The target is a DUF72 domain-containing protein from a Gammaproteobacteria bacterium.

Target sequence: MTSHLEIGAVGWRHDRWVDTFYPDSLPDDWRLTFYSNEFRCLLVPDREWSEAPPTRLAAWAEDVHEQFVFYLELRSGRRANEAVEALSRTEPIARRVGGVVVRAADRAGPVPESLATLRETCGLRYPLHLDWPGELAPAQRGALEQLDVMTCWRAAGTEPRRGCRIGLLAPGEVPPERRALRSRIEAFLSQAGESGELIVFFEGDPPNVQAMRDVQVITGLLGG

Starting minibinder sequence: MNEFEILKERRERMLKKPLKKFKRKLKKSPSSTEEDIEKFLELYEILTKYYSKKFKELEEELER

Modelled complex:
């Protein structure tokens, strides 16, 4: 297998992780460093990165180890011109950004036009991944293929996301049993691209960090 | 790599980070304040206690 599965969370600043994942009394400005020691990727919420001054972004790059990869969320409803402007300010971490995850409005969004603008400007710098939580109409699928935009995998999804590189697991989609969790991950892998880095991001407030660690063990057994 | 080896590796990497950050701060500002030193020592203690607890929890889990 030439693919390697990494596990990450959406967001790292979860107060409910204190004394469960983060050590008690860990200073807030050490949370990212600690997170990056446990997981090699992170989906950074839109507001966290888009509102951060350049010096804070630079500090993030210094706080994580060399192989750590950021993914940047674009929230649903964000206009393309605003997204381009915000992404233009990410230079301090650009060498560590693996891609952008665009949250789309369910089923009815004006997907093709905003993605075309992003593809022309930000796709040259960052790969684009579309999180479309519902079904994709054939015309929408065709438009995405022409723009070379991949769709994210969702456990609740009813349509294949062949060649996807990013999966997203909502809290209700994380089974408590290890066997069921393994099956969920295998379902993602059955659709994922055959080479390169593959990622599953756990959503939640907070994401289930024990399940994330369980998947790391599961993938070590599968890959090793 | 088993769970003990993974946890050991994580501890070793993490415990080095306070010192590395302290050394970087010294290069930018050669005179360290007592506050800076205390912060790095406190962080080292926090991390040491955390990993001691995690190793104990793992040993108990595997002995079941």
């Amino acid at each position: 297998m030439t693919s390697h599965l990494e596990i990450g969370a959406v967001g790292w600043r979860h107060d409910r992780w204190v004394d469960t994942f983060y050590p008690d009394s860990l200073p807030d400005d050490w949370r990212l460093t600690f997170y990056s020691n446990e997981f090699r990727c992170l989906l950074v919420p839109d507001r966290e990165w888009s509102e951060a001054p350049p010096t804070r972004l630079a500090a993030w790059a210094e706080d994580v180890h060399e192989q750590f990869v950021f993914y940047l969320e674009l929230r649903s409803g964000r206009r393309a011109n605003e997204a381009v402007e915000a992404l233009s300010r990410t230079e301090p971490i650009a060498r560590r950004v693996g891609g952008v995850v665009v949250r789309a409005a369910d089923r009815a969004g004006p997907v093709p036009e905003s993605l075309a603008t992003l593809r022309e400007t930000c796709g040259l710098r960052y790969p684009l991944h579309l999180d479309w939580p519902g079904e994709l109409a054939p015309a929408q699928r065709g438009a995405l293929e022409q723009l070379d935009v991949m769709t994210c995998w969702r456990a609740a999804g009813t349509e294949p996301r062949r060649g996807c590189r990013i999966g997203l697991l909502a809290p209700g989609e994380v089974p408590p049993e290890r066997r069921a969790l393994r099956s969920r991950i295998e379902a993602f892998l059955s659709q994922a691209g055959e080479s390169g880095e593959l990622i599953v991001f756990f959503e939640g407030d907070p994401p289930n960090v024990q399940a994330m660690r369980d998947v790391q063990v599961i993938t070590g057994l599968l890959g090793g | 790599m088993n769970e003990f080896e993974i946890l050991k590796e994580r501890r070793e990497r993490m415990l080095k980070k306070p010192l590395k950050k302290f050394k970087r701060k010294l290069k930018k500002s050669p005179s360290s304040t007592e506050e800076d030193i205390e912060k790095f020592l406190e962080l080292y203690e926090i991390l040491t206690k955390y990993y001691s607890k995690k190793f104990k929890e793992l040993e108990e889990e595997l002995e079941r």

Nothing here is measured in a lab: every structure and outcome is a computed prediction.

If the starting binder acquires K21R, which direction does binding move?

Prediction: Upward, most likely. In the binder's first helix, K21 rests against target W30 and forms a salt bridge with target D63. Arginine keeps both contacts and adds a hydrogen bond to target T33, probably because its branched, charged tip can reach several partners at once. This candidate becomes the parent sequence, the base for further replacements.

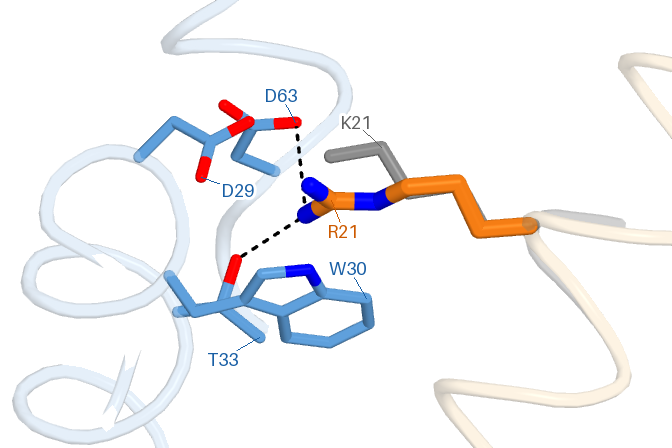
K21R is shown with the old side chain in gray, the new one in orange, and target D29, W30, T33 and D63 in blue. Throughout, dashed lines are the polar contacts of just the one model drawn; the description keeps to bonds found in a majority of the models.

What is the binding outcome of Y50E?

Prediction: A large reduction. Y50, in the binder's second helix, lies against target P23 and F34. With glutamate there, the binder cannot be placed reliably on the target. A charged side chain is probably a poor match for these nonpolar rings.

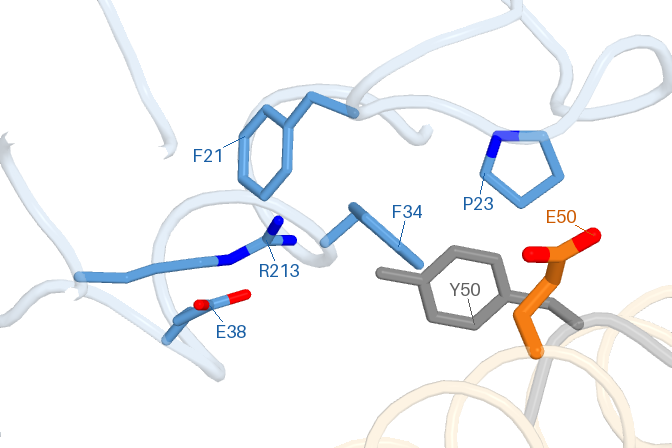
Y50E is shown with target F21, P23, F34, E38 and R213.

After Y50L, does the binder hold the target more or less tightly?

Prediction: Far less tightly, it seems. Leucine is nonpolar, yet putting it in place of the ring that meets target P23 and F34 also leaves the binding arrangement uncertain. Hydrophobicity alone appears insufficient, and tyrosine's reach, flat face or hydroxyl may be needed.

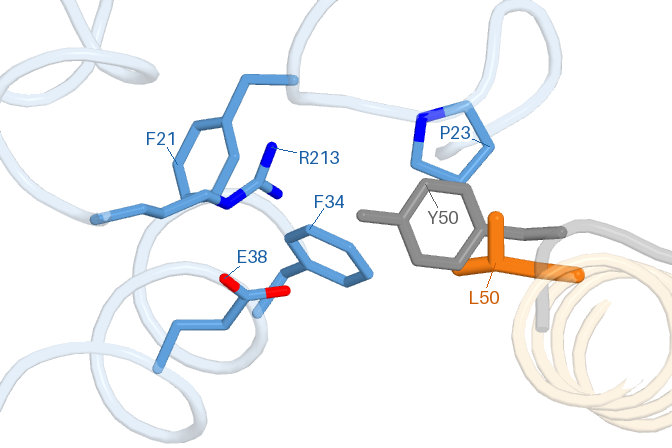
Y50L is shown with target F21, P23, F34, E38 and R213.

In terms of binding, is the K8Q candidate an improvement or a regression from the parent sequence?

Prediction: Neither; it performs about on par. Neither lysine nor glutamine at this first-helix position makes lasting contact with the target, which may explain why the charge is dispensable. The parent sequence keeps K8.

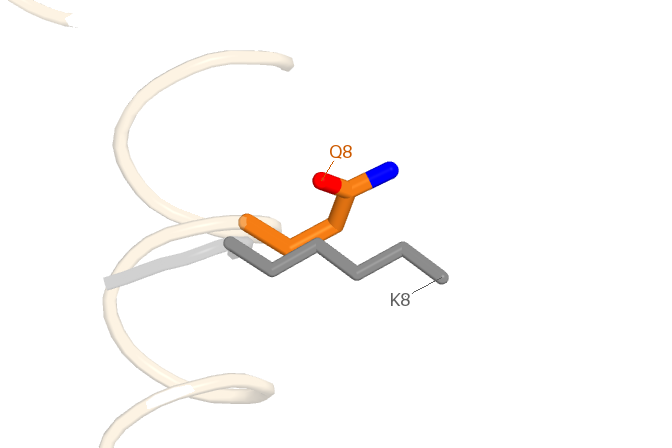
K8Q is shown with no target residue near enough to draw.

Suppose the parent sequence takes on R10Y. Which way does binding go?

Prediction: Sharply downward, most likely. From the first helix, R10 forms a salt bridge with target E38 and hydrogen bonds with the E38 backbone and target Q216, while its own backbone bonds to target N37. Tyrosine removes a positive charge near target R213, but the candidate has no dependable placement. A neutral ring probably cannot sustain arginine's polar network.

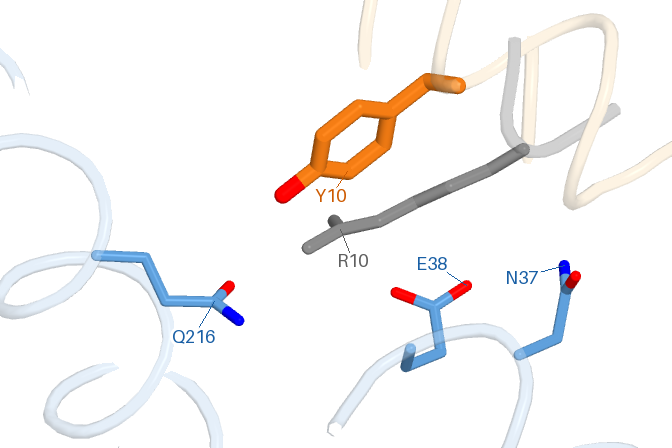
R10Y is overlaid on the parent sequence's pose, with target N37, E38 and Q216.

What does I46Y do to binding?

Prediction: It causes a large reduction. I46, in the second helix, sits against target S25, part of a loop. With tyrosine the structure of the complex becomes uncertain, suggesting that the long aromatic side chain fits poorly beside this loop.

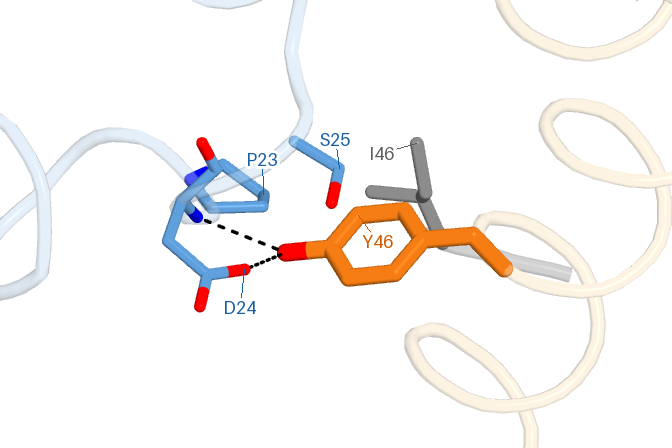
I46Y is shown with target P23, D24 and S25.

With M14Q, is the binder's grip stronger or weaker?

Prediction: Much weaker, it seems. M14 in the first helix nestles among target W30, T33, F34 and N37. Glutamine still touches F34 and N37 and adds a hydrogen bond to the F34 backbone, but loses W30 and T33. The new bond apparently cannot make up for methionine's flexible, nonpolar packing.

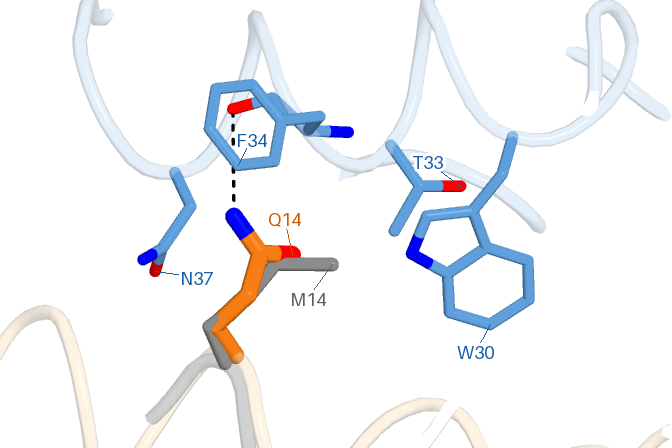
M14Q is shown with target W30, T33, F34 and N37.

Is Y51S an improvement or a regression for binding?

Prediction: A large regression. Y51 in the second helix only grazes target F34, N37 and E38, yet serine leaves the binder without a reliable position. Such light contacts do not explain the size of the loss; the ring may support the binder's own structure.

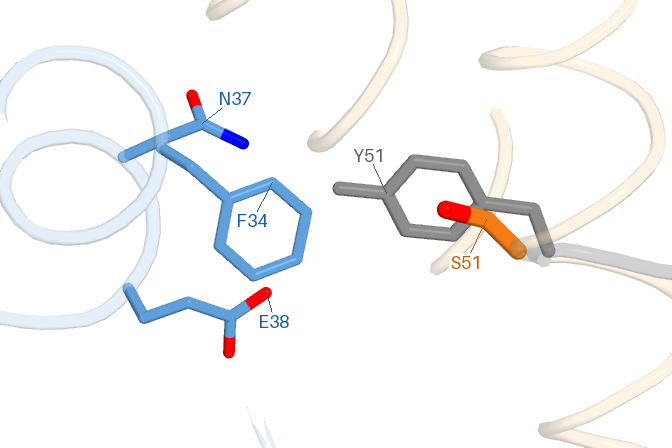
Y51S is overlaid on the parent sequence's pose, with target F34, N37 and E38.

If the parent sequence acquires K39E, where does binding head?

Prediction: Upward, most likely. Neither residue at this second-helix position touches the target consistently, but a salt bridge appears elsewhere, between binder K53 and target D19. The charge reversal may act indirectly, perhaps by shifting how the helix sits. The parent sequence now carries K21R+K39E.

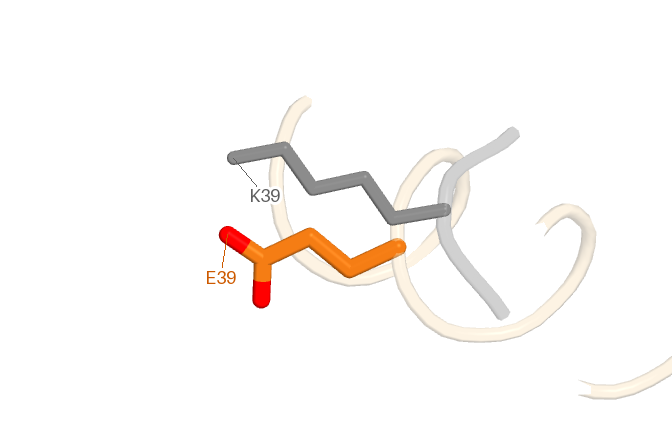
K39E is shown with no target residue near enough to draw.

What is the outcome of K17L for binding?

Prediction: A reduction. K17 in the first helix lies along target W30 and T33, whereas leucine reaches only W30. Binder R21 also loses a salt bridge it makes with target D29 in the parent sequence. Lysine's longer, unbranched chain seems better able to span this surface.

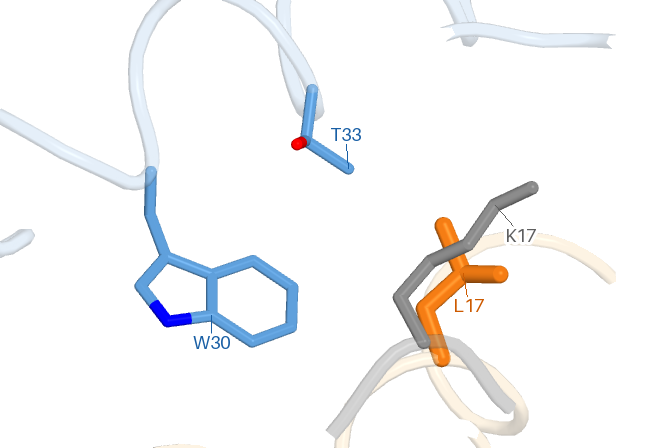
K17L is shown with target W30 and T33.

After L43F, does the binder attach more or less firmly?

Prediction: Far less firmly, it seems. Like leucine, phenylalanine at this second-helix position touches target P27 and W30. Binder Y51 gains hydrogen bonds to target N37 and E38, but the salt bridges from binder R21 to target D63 and binder K53 to target D19 disappear, as does a hydrogen bond from binder Y50 to the target F21 backbone. The bulkier ring may push the interface out of alignment.

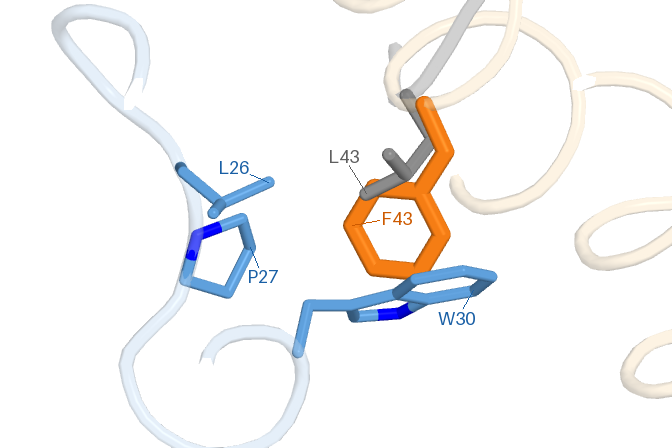
L43F is shown with target L26, P27 and W30.

Against the parent sequence, is Y51F a step forward or back in binding?

Prediction: A step back. Removing the hydroxyl ends this position's faint contact with target F34 and N37. Binder Y50 also loses its bond to target F21, and binder K53 its bridge to target D19. The setback is milder than with serine, suggesting that both ring and hydroxyl contribute.

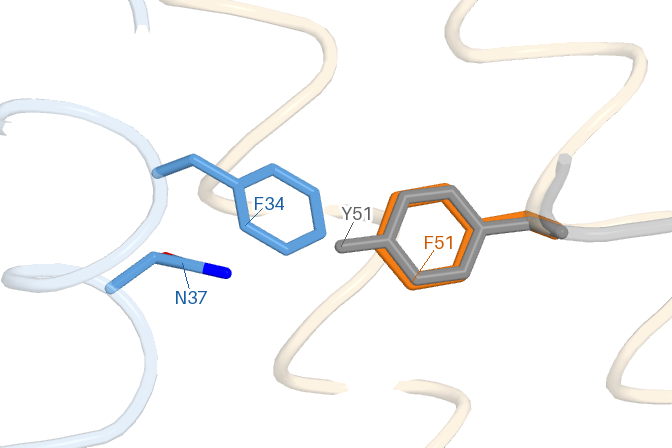
Y51F is shown with target F34 and N37.

With I46A added to the parent sequence, which direction does binding take?

Prediction: Steeply downward, most likely. Binder I46 now rests on target P23 and S25, while alanine merely brushes S25. The bridge from binder K53 to target D19 is lost, and binder K54 comes near the similarly charged target R213. Since tyrosine also fares badly, this loop seems to suit a side chain of intermediate size.

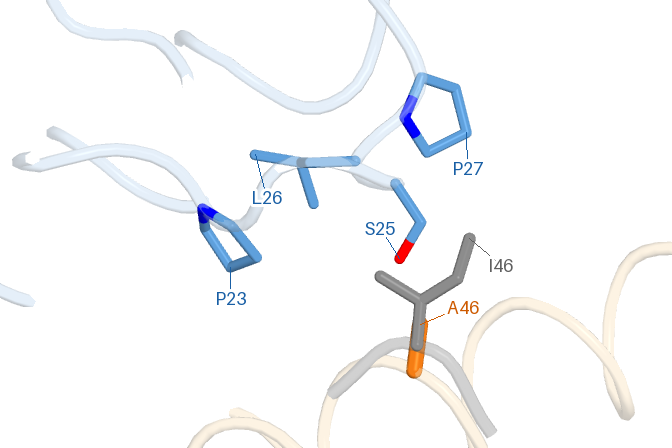
I46A is shown with target P23, S25, L26 and P27.

How does binding respond to L47H?

Prediction: With a large reduction. Both side chains reach target F34 from the second helix. Binder Y51 gains a hydrogen bond to target N37, but binder Y50 and K53 lose their links to target F21 and D19, respectively. Histidine's polar, rigid ring probably suits this nonpolar spot less well than leucine does.

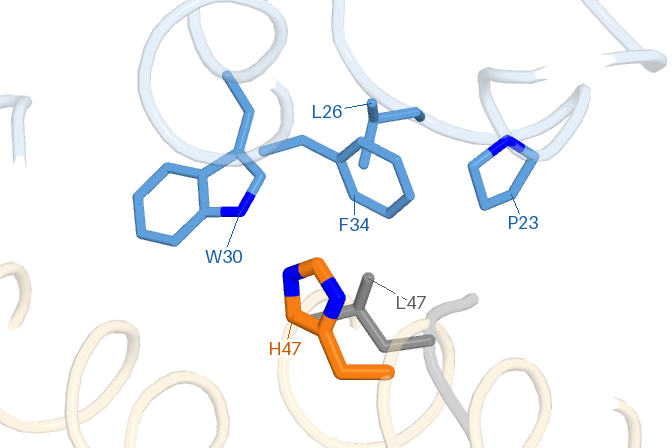
L47H is shown with target P23, L26, W30 and F34.

After L43I, is the target bound more or less tightly?

Prediction: More tightly, it seems. Isoleucine keeps leucine's contacts with target P27 and W30. Elsewhere, binder R24 gains a hydrogen bond to the target E62 backbone, binder K28 a salt bridge with E62, and binder E39 a hydrogen bond to target W30. Moving the branch point without adding bulk may let both helices settle more favorably. The replacement is kept.

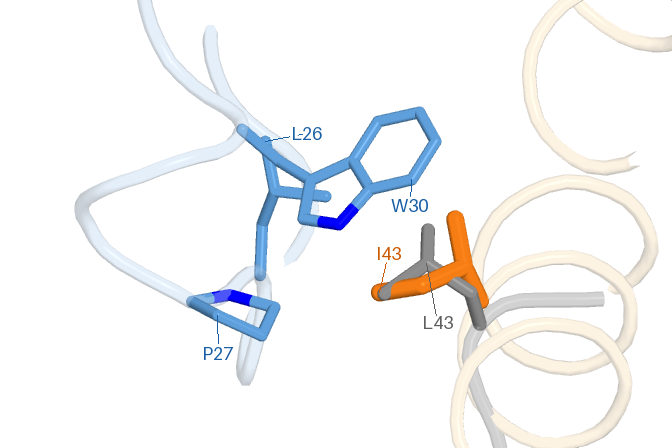
L43I is shown with target L26, P27 and W30.

Which design comes out best overall?

Prediction: K21R+K39E+L43I, which has a confidently modelled interface and is expected to bind far better than the starting binder.

Final sequence: MNEFEILKERRERMLKKPLKRFKRKLKKSPSSTEEDIEEFLEIYEILTKYYSKKFKELEEELER

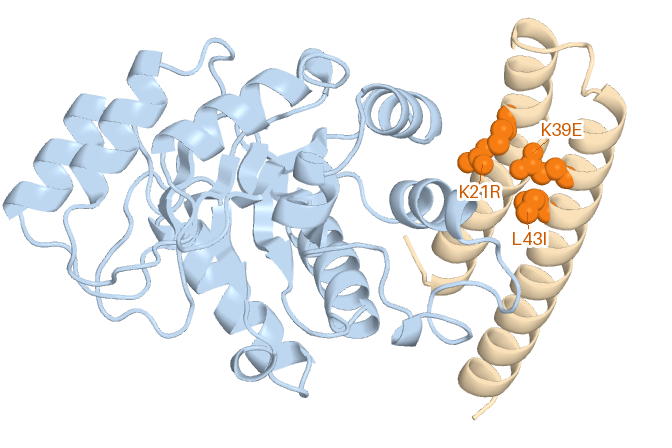
The whole final complex is shown with the target in pale blue, the binder in pale orange, and the K21R+K39E+L43I side chains as orange spheres.

What does this target want from a binder?

The predictions favor closely fitted, largely nonpolar packing around target W30, F34 and the loop from P23 to P27. On the binder, that means flexible methionine at 14, isoleucine at 43 and 46, leucine at 47 and tyrosine at 50, supported by a long lysine at 17 and another tyrosine at 51.

Around this core, they favor long, positive binder side chains facing the target's acidic residues: R10 with E38, R21 with D29 and D63, R24 and K28 with E62, and K53 with D19. At binder position 39, glutamate is preferred to lysine.

They disfavor the polar replacements tried at 14, 47 and 50, aromatic rings at 10, 43 and 46, and smaller side chains at 46, 50 and 51. A new hydrogen bond is not expected to help when it costs established packing or salt bridges.